The binder covers a groove on its target where three kinds of surface meet: an acidic edge, a greasy patch with a methionine in it, and a glycine-rich loop with much of its backbone exposed. The target is the bacterial protein ElaA, a member of the GNAT acetyltransferase family, in which a loop of this kind typically holds acetyl-CoA. The structures described here were all computed, and so was every gain, loss or absence of effect; none was measured, and whether any design binds in reality is unknown.

Target sequence: MEWHCQSFAGLSAKHMYQILKLRQDVFVVEQDCAFPDIDGIDPDVWHFYAVDDDEVVAYTRLIDAGISYPGAISIGRVVVAPAARGNGFSYELMDRSILQARTLFGNQPIKIGAQSHLAGMYGKLGFAQSSDEYLEDGIPHIEMTLEAQ

The starting binder is a 67-residue protein built mainly from two helices.

Starting design: NEEIKKLKRRIRRYSYSYSAAYEFYLYYDEDDPDYEEAKEALEEILESISEDLEELEEELEELEKQQ

Here is the predicted structure of the unmutated complex.
């Protein structure tokens, strides 16, 4: 298992393909949601991912303050390949993404959008609810913030 | 049918969230001083998602009968 963090320009064609395939396979195909997963910001953000047996198996997008949120880093497109699930990668991916985002962008707040059901889970990583509840595709969501240290 | 498609999508998204919460439950740090409390909270999260999945599956069955 090797962890990688690359700017868009630093990604190999192979890793870029595998990242986009993983996002498509989970968010569009598995979740049966026709939406533009490639949304135009990928060239301006950092790509954090794990490679196992020559395949990308876990991924997040690490986004500096001022792109998604004016005063906060964001972590998005949190995904684990179906074959890699059940091995703790969802926990490890988030834990490592927080550390990596702070390494890249400094000691700033980190904000995410999360399903309301998962608030307690992200709370164990130090996140706290920072918005009222809203619906996304009929599913209750909140914004959550991990404060600067 | 658009309503059926939306319901199937919610079921899939909740199923994905269940998988993520389950990994947090299985691999939570045993050395964390809040370990027992965290495991209990994650069990409640898993149960809550399961209850919503059950309701959505019942709703889907009813809509499919109307097709």
């Amino acid at each position: 298992m090797e962890w990688h963090c690359q700017s868009f320009a630093g990604l190999s064609a192979k890793h870029m393909y595998q990242i986009l395939k993983l996002r498509q396979d989970v968010f569009v195909v598995e979740q049966d949601c026709a939406f533009p997963d490639i949304d135009g910001i990928d060239p301006d953000v950092w790509h954090f991912y794990a490679v196992d047996d020559d395949e990308v198996v876990a991924y997040t997008r690490l986004i500096d303050a001022g792109i998604s949120y004016p005063g906060a880093i964001s972590i998005g497109r949190v995904v684990v390949a179906p074959a890699a699930r059940g091995n703790g990668f969802s926990y490890e991916l988030m834990d490592r993404s927080i550390l990596q985002a702070r390494t890249l962008f400094g000691n700033q707040p980190i904000k995410i959008g999360a399903q309301s059901h998962l608030a307690g889970m992200y709370g164990k990583l130090g996140f706290a609810q920072s918005s009222d509840e809203y619906l996304e595709d009929g599913i209750p969501h909140i914004e959550m913030t991990l404060e600067a240290q | 049918n658009e309503e059926i498609k939306k319901l199937k999508r919610r079921i899939r998204r909740y199923s994905y969230s269940y998988s993520a919460a389950y990994e947090f439950y299985l691999y939570y740090d045993e050395d964390d001083p809040d370990y027992e409390e965290a495991k209990e909270a994650l069990e409640e999260i898993l149960e809550s998602i399961s209850e919503d999945l059950e309701e959505l599956e019942e709703e889907l069955e009813e809509l499919e009968k109307q097709q």

In the starting model, helix 1 did most of the work. Near its beginning, binder residues R9, R10, R12 and R13 lay along the acidic edge, around target residues D32 and D137. Further along, binder F24 sat on target S90, Y91, M121 and L125, while binder E23 hydrogen-bonded to the backbone of the target loop from G86 to S90. Helix 2 added lighter contacts, among them binder L42 and I45 on M121 and binder I49 on H117.

The first candidate carried two changes in the middle of helix 1, A20R and F24K. The pair is predicted to be strongly damaging, and the working design stayed as it was. A20 had only grazed target S90 and M121, whereas F24 was packed into the greasy patch. The model gave no reliable placement for either new side chain. A plausible reason is that two positive charges suit this largely nonpolar patch poorly, though the pair cannot be separated.

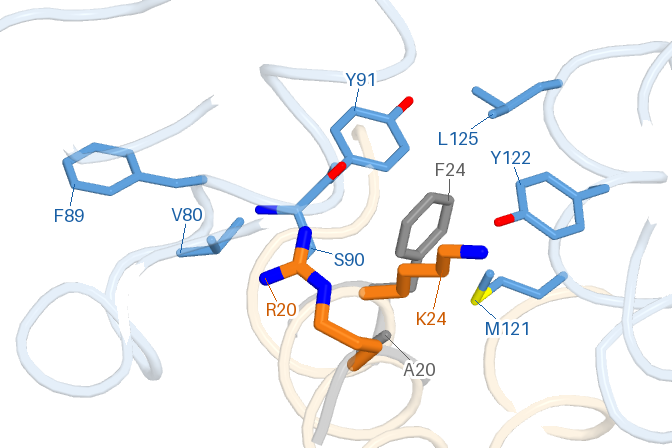
Binder changes A20R and F24K laid onto the earlier design's pose, with old side chains in gray, new ones in orange and target residues V80, F89, S90, Y91, M121, Y122 and L125 in blue. Each close-up shows one of several predicted models, with close polar atoms joined by dashes; some don't hold up in repeat predictions, and the text doesn't count them.

The next candidate made a single change at the same helix 1 position, A20F. It is predicted to be highly advantageous, and it became the working design. Where alanine had made only marginal contact, F20 packed on target V78, S90, M94 and M121, and its backbone hydrogen-bonded to S90. Neighboring F24 also reached M94. Because nothing else was changed, the computed gain belongs to A20F, probably because a large aromatic side chain fills space that alanine left open.

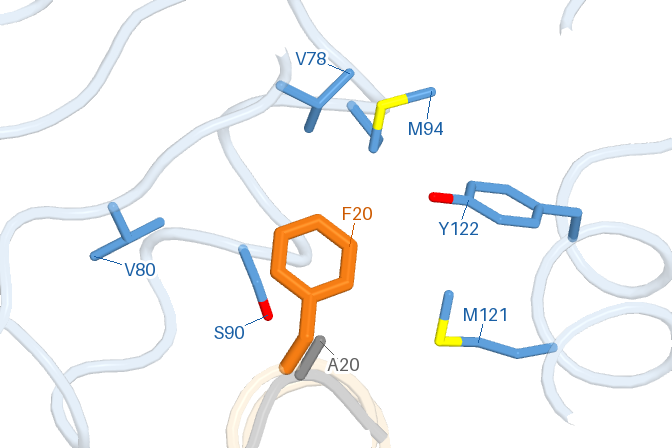
Binder change A20F beside target residues V78, V80, S90, M94, M121 and Y122.

Two adjacent helix 1 residues were then altered together, E23D and F24L. Computed binding went down sharply, so neither change was kept. D23 still hydrogen-bonded to the backbone of the target loop, and to S90. L24, however, touched only Y91 and M121, having given up S90, M94 and L125. The smaller, non-aromatic side chain may explain the loss, but this pair alone cannot prove it.

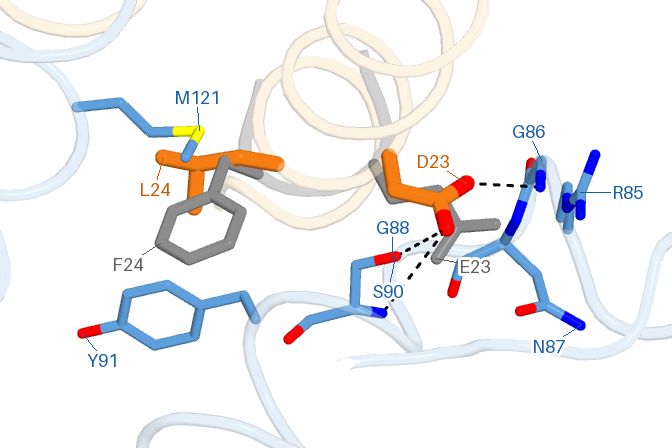
Binder changes E23D and F24L beside target residues R85, G86, N87, G88, S90, Y91 and M121.

Another candidate combined S19Y, F20W and F24L, all on helix 1. It is predicted to be severely damaging, and the working design was retained. S19 had merely grazed target R85, while F20 and F24 together covered the patch around S90 and M121. No new contact could be read with confidence. Tryptophan may be too bulky where phenylalanine already fitted, but the three effects are entangled.

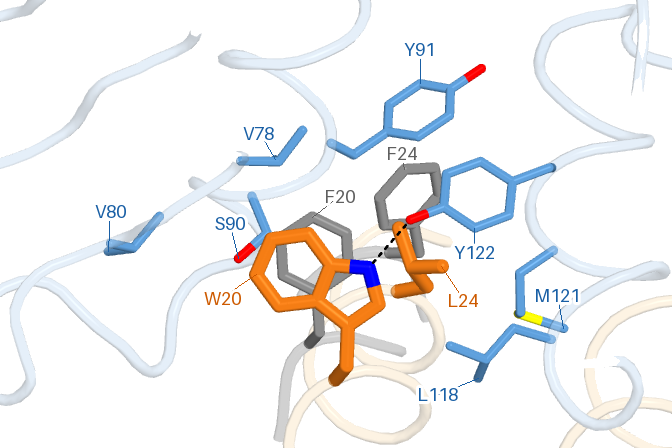
Binder changes F20W and F24L beside target residues V78, V80, S90, Y91, L118, M121 and Y122.

R12Q, R13P and E23G came next, again on helix 1. Together they are predicted to be very damaging, and they were dropped. In the working design R12 packed on target Q31 and D32, R13 formed a salt bridge with D137, and E23 hydrogen-bonded to the glycine-rich loop. All three replacements lack the original charge, and proline also tends to disrupt a helix. Any of these could account for the drop; the model placed none of the new residues securely.

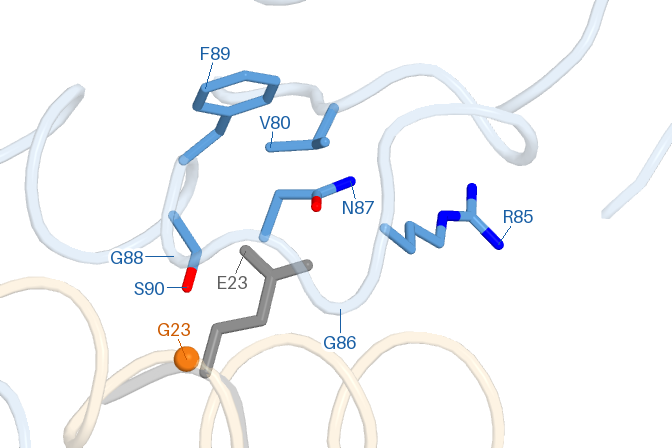
Binder change E23G laid onto the earlier design's pose, with target residues V80, R85, G86, N87, G88, F89 and S90.

One candidate altered both helices where they approach target H117, through Y14I on helix 1 and I49Q on helix 2. Computed binding fell steeply, and the working design did not change. Y14 had packed on H117 and I139, and I49 on H117. Losing the aromatic ring at position 14 may have mattered, but the new poses were too uncertain to show which change did the harm.

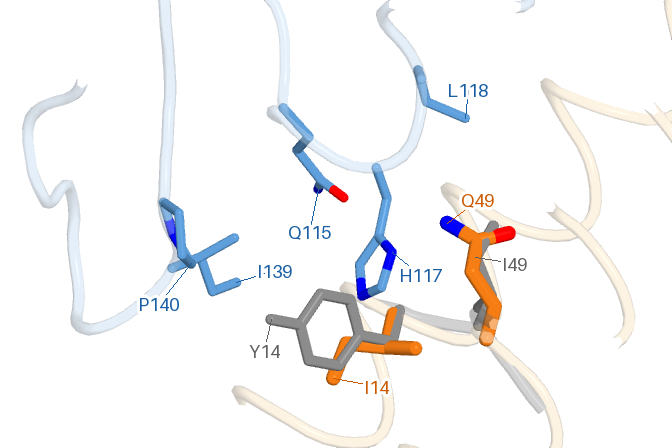
Binder changes Y14I and I49Q laid onto the earlier design's pose, with target residues Q115, H117, L118, I139 and P140.

Tryptophan was then placed at two positions, F20W on helix 1 and I49W on helix 2. This pair, too, is predicted to be strongly damaging and was not carried forward. F20 had been seated among target V78, S90, M94 and M121, and I49 against H117. Extra bulk at either site is a reasonable suspect, although no dependable new contacts were available to test the idea.

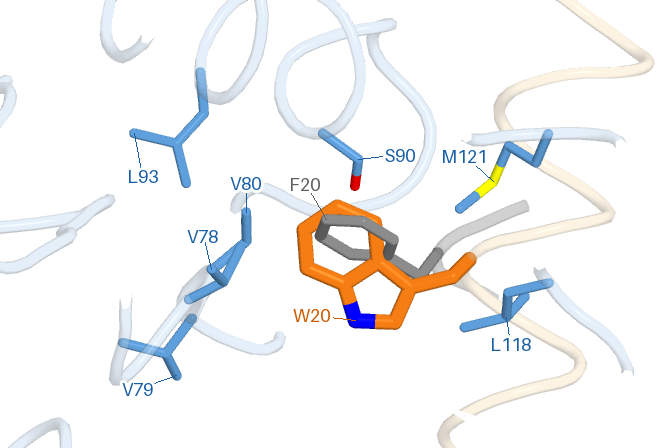
Binder change F20W beside target residues V78, V79, V80, S90, L93, L118 and M121.

The following candidate joined S19Q and Y27E on helix 1 with L42Y on helix 2. It is predicted to be damaging, if less drastically, and the working design stood. Q19 grazed target R85 just as serine had. E27 kept only G88, losing its packing on G86 and N87 and its hydrogen bond to the G86 backbone. Y42 lost the packing on M121. Reduced contact at positions 27 and 42 fits the result, without showing how much each contributed.

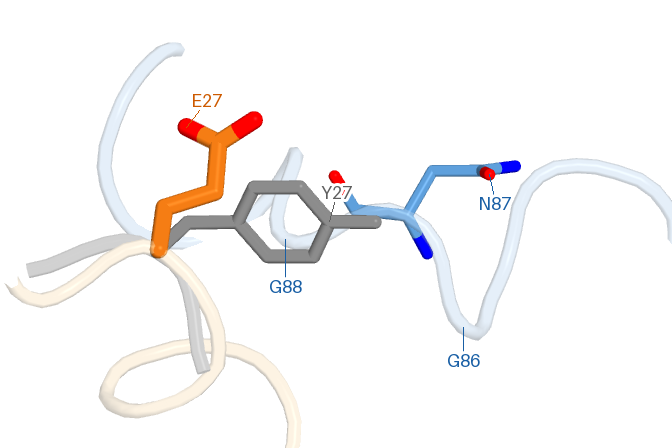
Binder change Y27E beside target residues G86, N87 and G88.

R9S, E23L and F24I, all on helix 1, were tried together. Computed binding dropped heavily, and none of them was adopted. R9 had formed a salt bridge with target D137, E23 had hydrogen-bonded to the loop, and F24 had packed in the greasy patch. The set removed two charges and an aromatic ring, a likely but undivided cause, since the new side chains had no trustworthy positions.

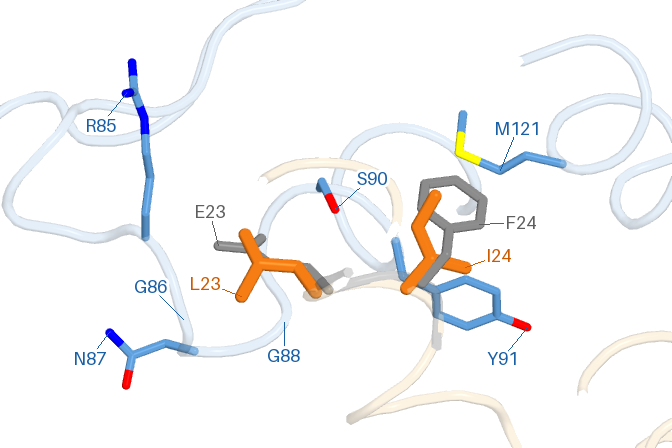
Binder changes E23L and F24I laid onto the earlier design's pose, with target residues R85, G86, N87, G88, S90, Y91 and M121.

A single change near the beginning of helix 1, R13L, followed. It is predicted to be strongly damaging, and R13 was kept. Leucine still packed on target Q31 and I139, as arginine had, but the salt bridge with D137 was gone. With no other change present, the computed loss can be assigned to R13L, and the missing positive charge beside an acidic residue is its most likely reason.

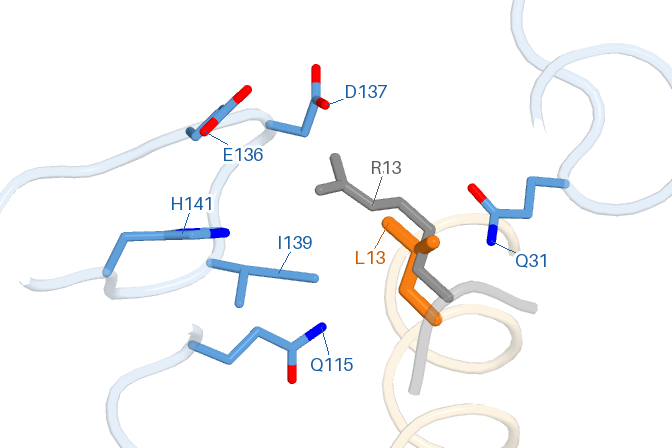
Binder change R13L beside target residues Q31, Q115, E136, D137, I139 and H141.

S17N and F24L, both on helix 1, formed the next pair. The prediction was again severely damaging, and the working design was preserved. S17 had hydrogen-bonded to target Q115 and packed on L118; F24 had held its place on the greasy patch. Neither replacement was modelled confidently. The loss of the ring at position 24 may have contributed, but S17N cannot be cleared.

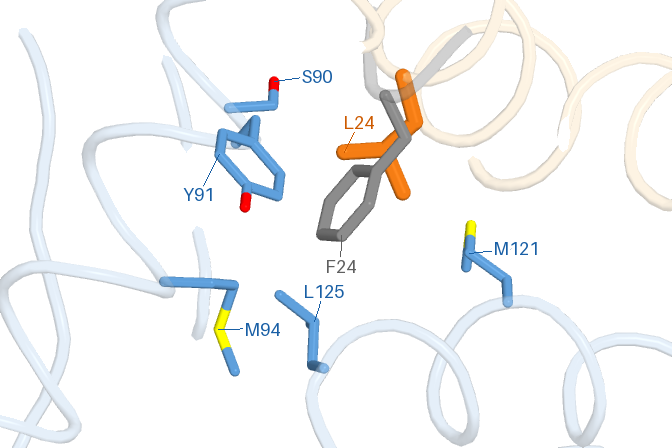
Binder change F24L beside target residues S90, Y91, M94, M121 and L125.

Attention moved to helix 2 with A41Y and L42I. The pair is predicted to be damaging, to a moderate degree, and was set aside. Y41 gained packing on target G120, but I42 lost the contact that leucine had made with M121. The new tyrosine evidently did not make up for whatever was lost, though the contacts cannot say which change was responsible.

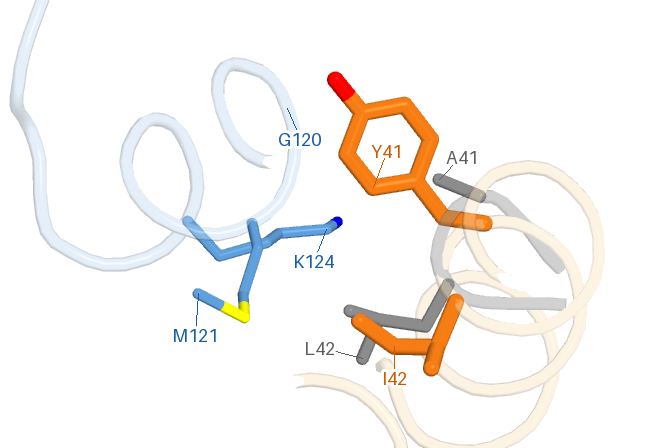
Binder changes A41Y and L42I beside target residues G120, M121 and K124.

R12K and E23D were combined on helix 1. The pair is predicted to be advantageous, and both changes entered the working design. K12 kept its packing on target Q31 and D32 and added a salt bridge with D32. D23 retained hydrogen bonds to the loop backbone and to S90. Both substitutions preserved charge, which suits these sites, but the gain belongs to the pair.

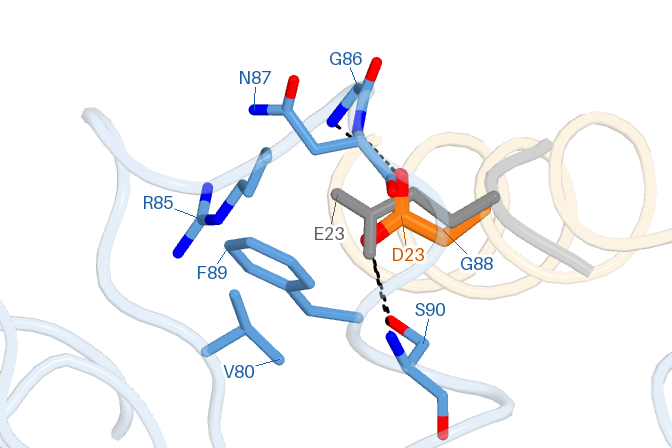
Binder change E23D beside target residues V80, R85, G86, N87, G88, F89 and S90.

The next candidate brought together R10F and Y27W on helix 1 and I49E on helix 2. It is predicted to be tolerated, with computed binding almost unchanged, so the working design was left alone. F10 packed on target G138 and I139 but lost arginine's hydrogen bond to the D137 backbone. W27 reached G88 and E92 as well as Y91, while E49 lost H117. Gains and losses may simply have offset one another.

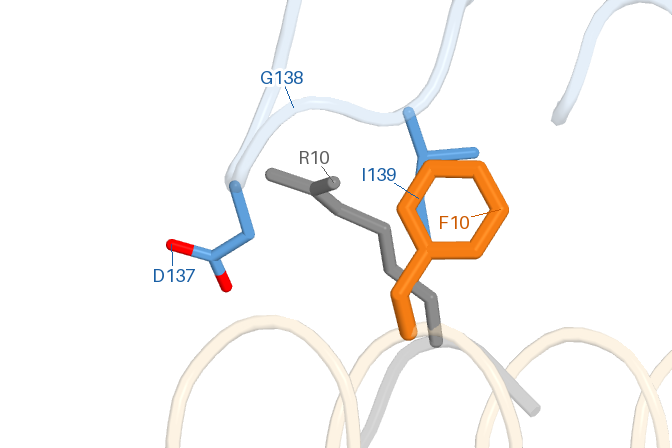
Binder change R10F beside target residues D137, G138 and I139.

L26V on helix 1 was then joined by E43D and I45T on helix 2. Computed binding went up, and all three changes were carried forward. V26 packed on target N87 as well as G86. Position 43 made no steady contact before or after, and T45 gave up packing on G120 and M121. The contacts therefore do not clearly explain the gain, which cannot be credited to any one change.

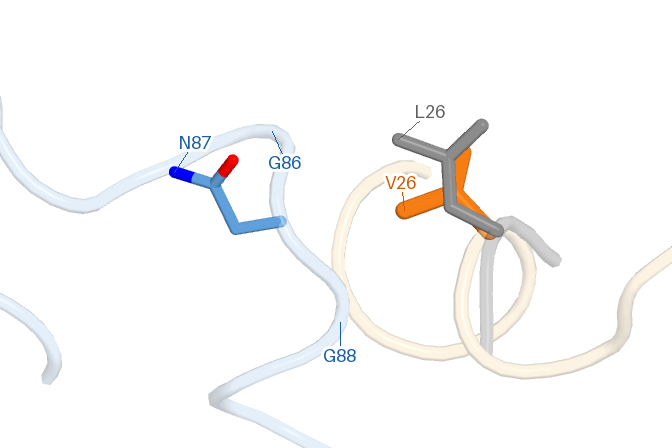
Binder change L26V beside target residues G86, N87 and G88.

R9N and F24L on helix 1 were tested with Y28R in the loop after it. The trio is predicted to be very damaging, and the working design remained in place. N9 made only slight contact with the acidic edge and lost the salt bridge with target D137. L24 no longer touched K124 or L125, and R28 lost its packing on Y91. Weaker charge pairing and a smaller nonpolar contact both fit the result.

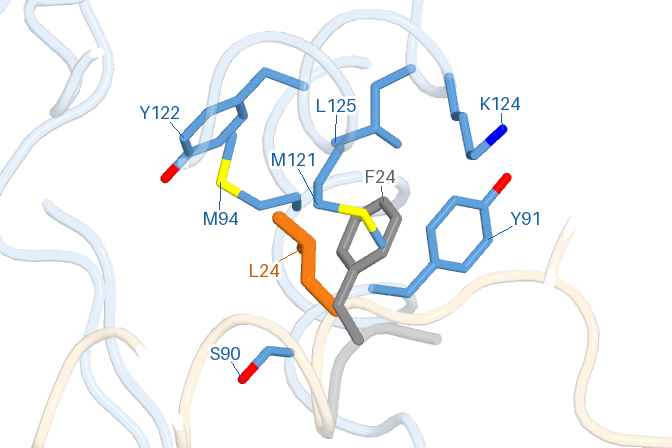
Binder change F24L beside target residues S90, Y91, M94, M121, Y122, K124 and L125.

The best design overall was therefore the one carrying A20F, R12K, E23D, L26V, E43D and I45T, with a large predicted improvement over the start.

Final design: NEEIKKLKRRIKRYSYSYSFAYDFYVYYDEDDPDYEEAKEALDETLESISEDLEELEEELEELEKQQ

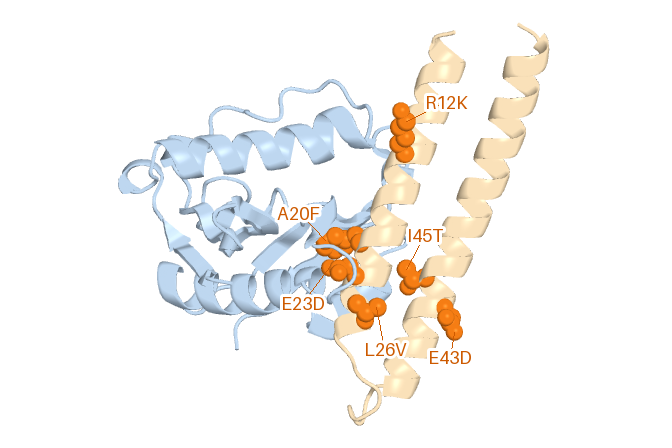
The whole final complex, with the target in pale blue, the binder in pale orange and the side chains that differ from the start shown as orange spheres.

Taken together, the predictions favor a binder whose first helix matches each part of this groove in turn. At the acidic edge they favor positive charge. The evidence is firmest for arginine at position 13, where leucine alone was costly; lysine at 12 was favorable alongside E23D. Arginine at 9 looks useful, but its replacements were only tested in groups.

On the patch around target V78, S90 and M121, phenylalanine at position 20 has the clearest support. Tryptophan there appeared only in damaging combinations. Phenylalanine at 24 also seems worth keeping, since every candidate that replaced it with lysine, leucine or isoleucine fared much worse, though always with other changes present. Facing the glycine-rich loop, position 23 seems to want a short acidic side chain that can hydrogen-bond to the exposed backbone; glycine and leucine appeared only in damaging sets. An aromatic residue at 27 looks safer than glutamate.

Helix 2 offers softer guidance. Leucine at 42 is the cautious choice, whereas position 49 tolerated glutamate in one combination despite losing its contact with target H117. What the predictions advise against most clearly is removing the positive charge at 13; putting charge into the greasy patch, or trimming its aromatic side chains, also looks unwise.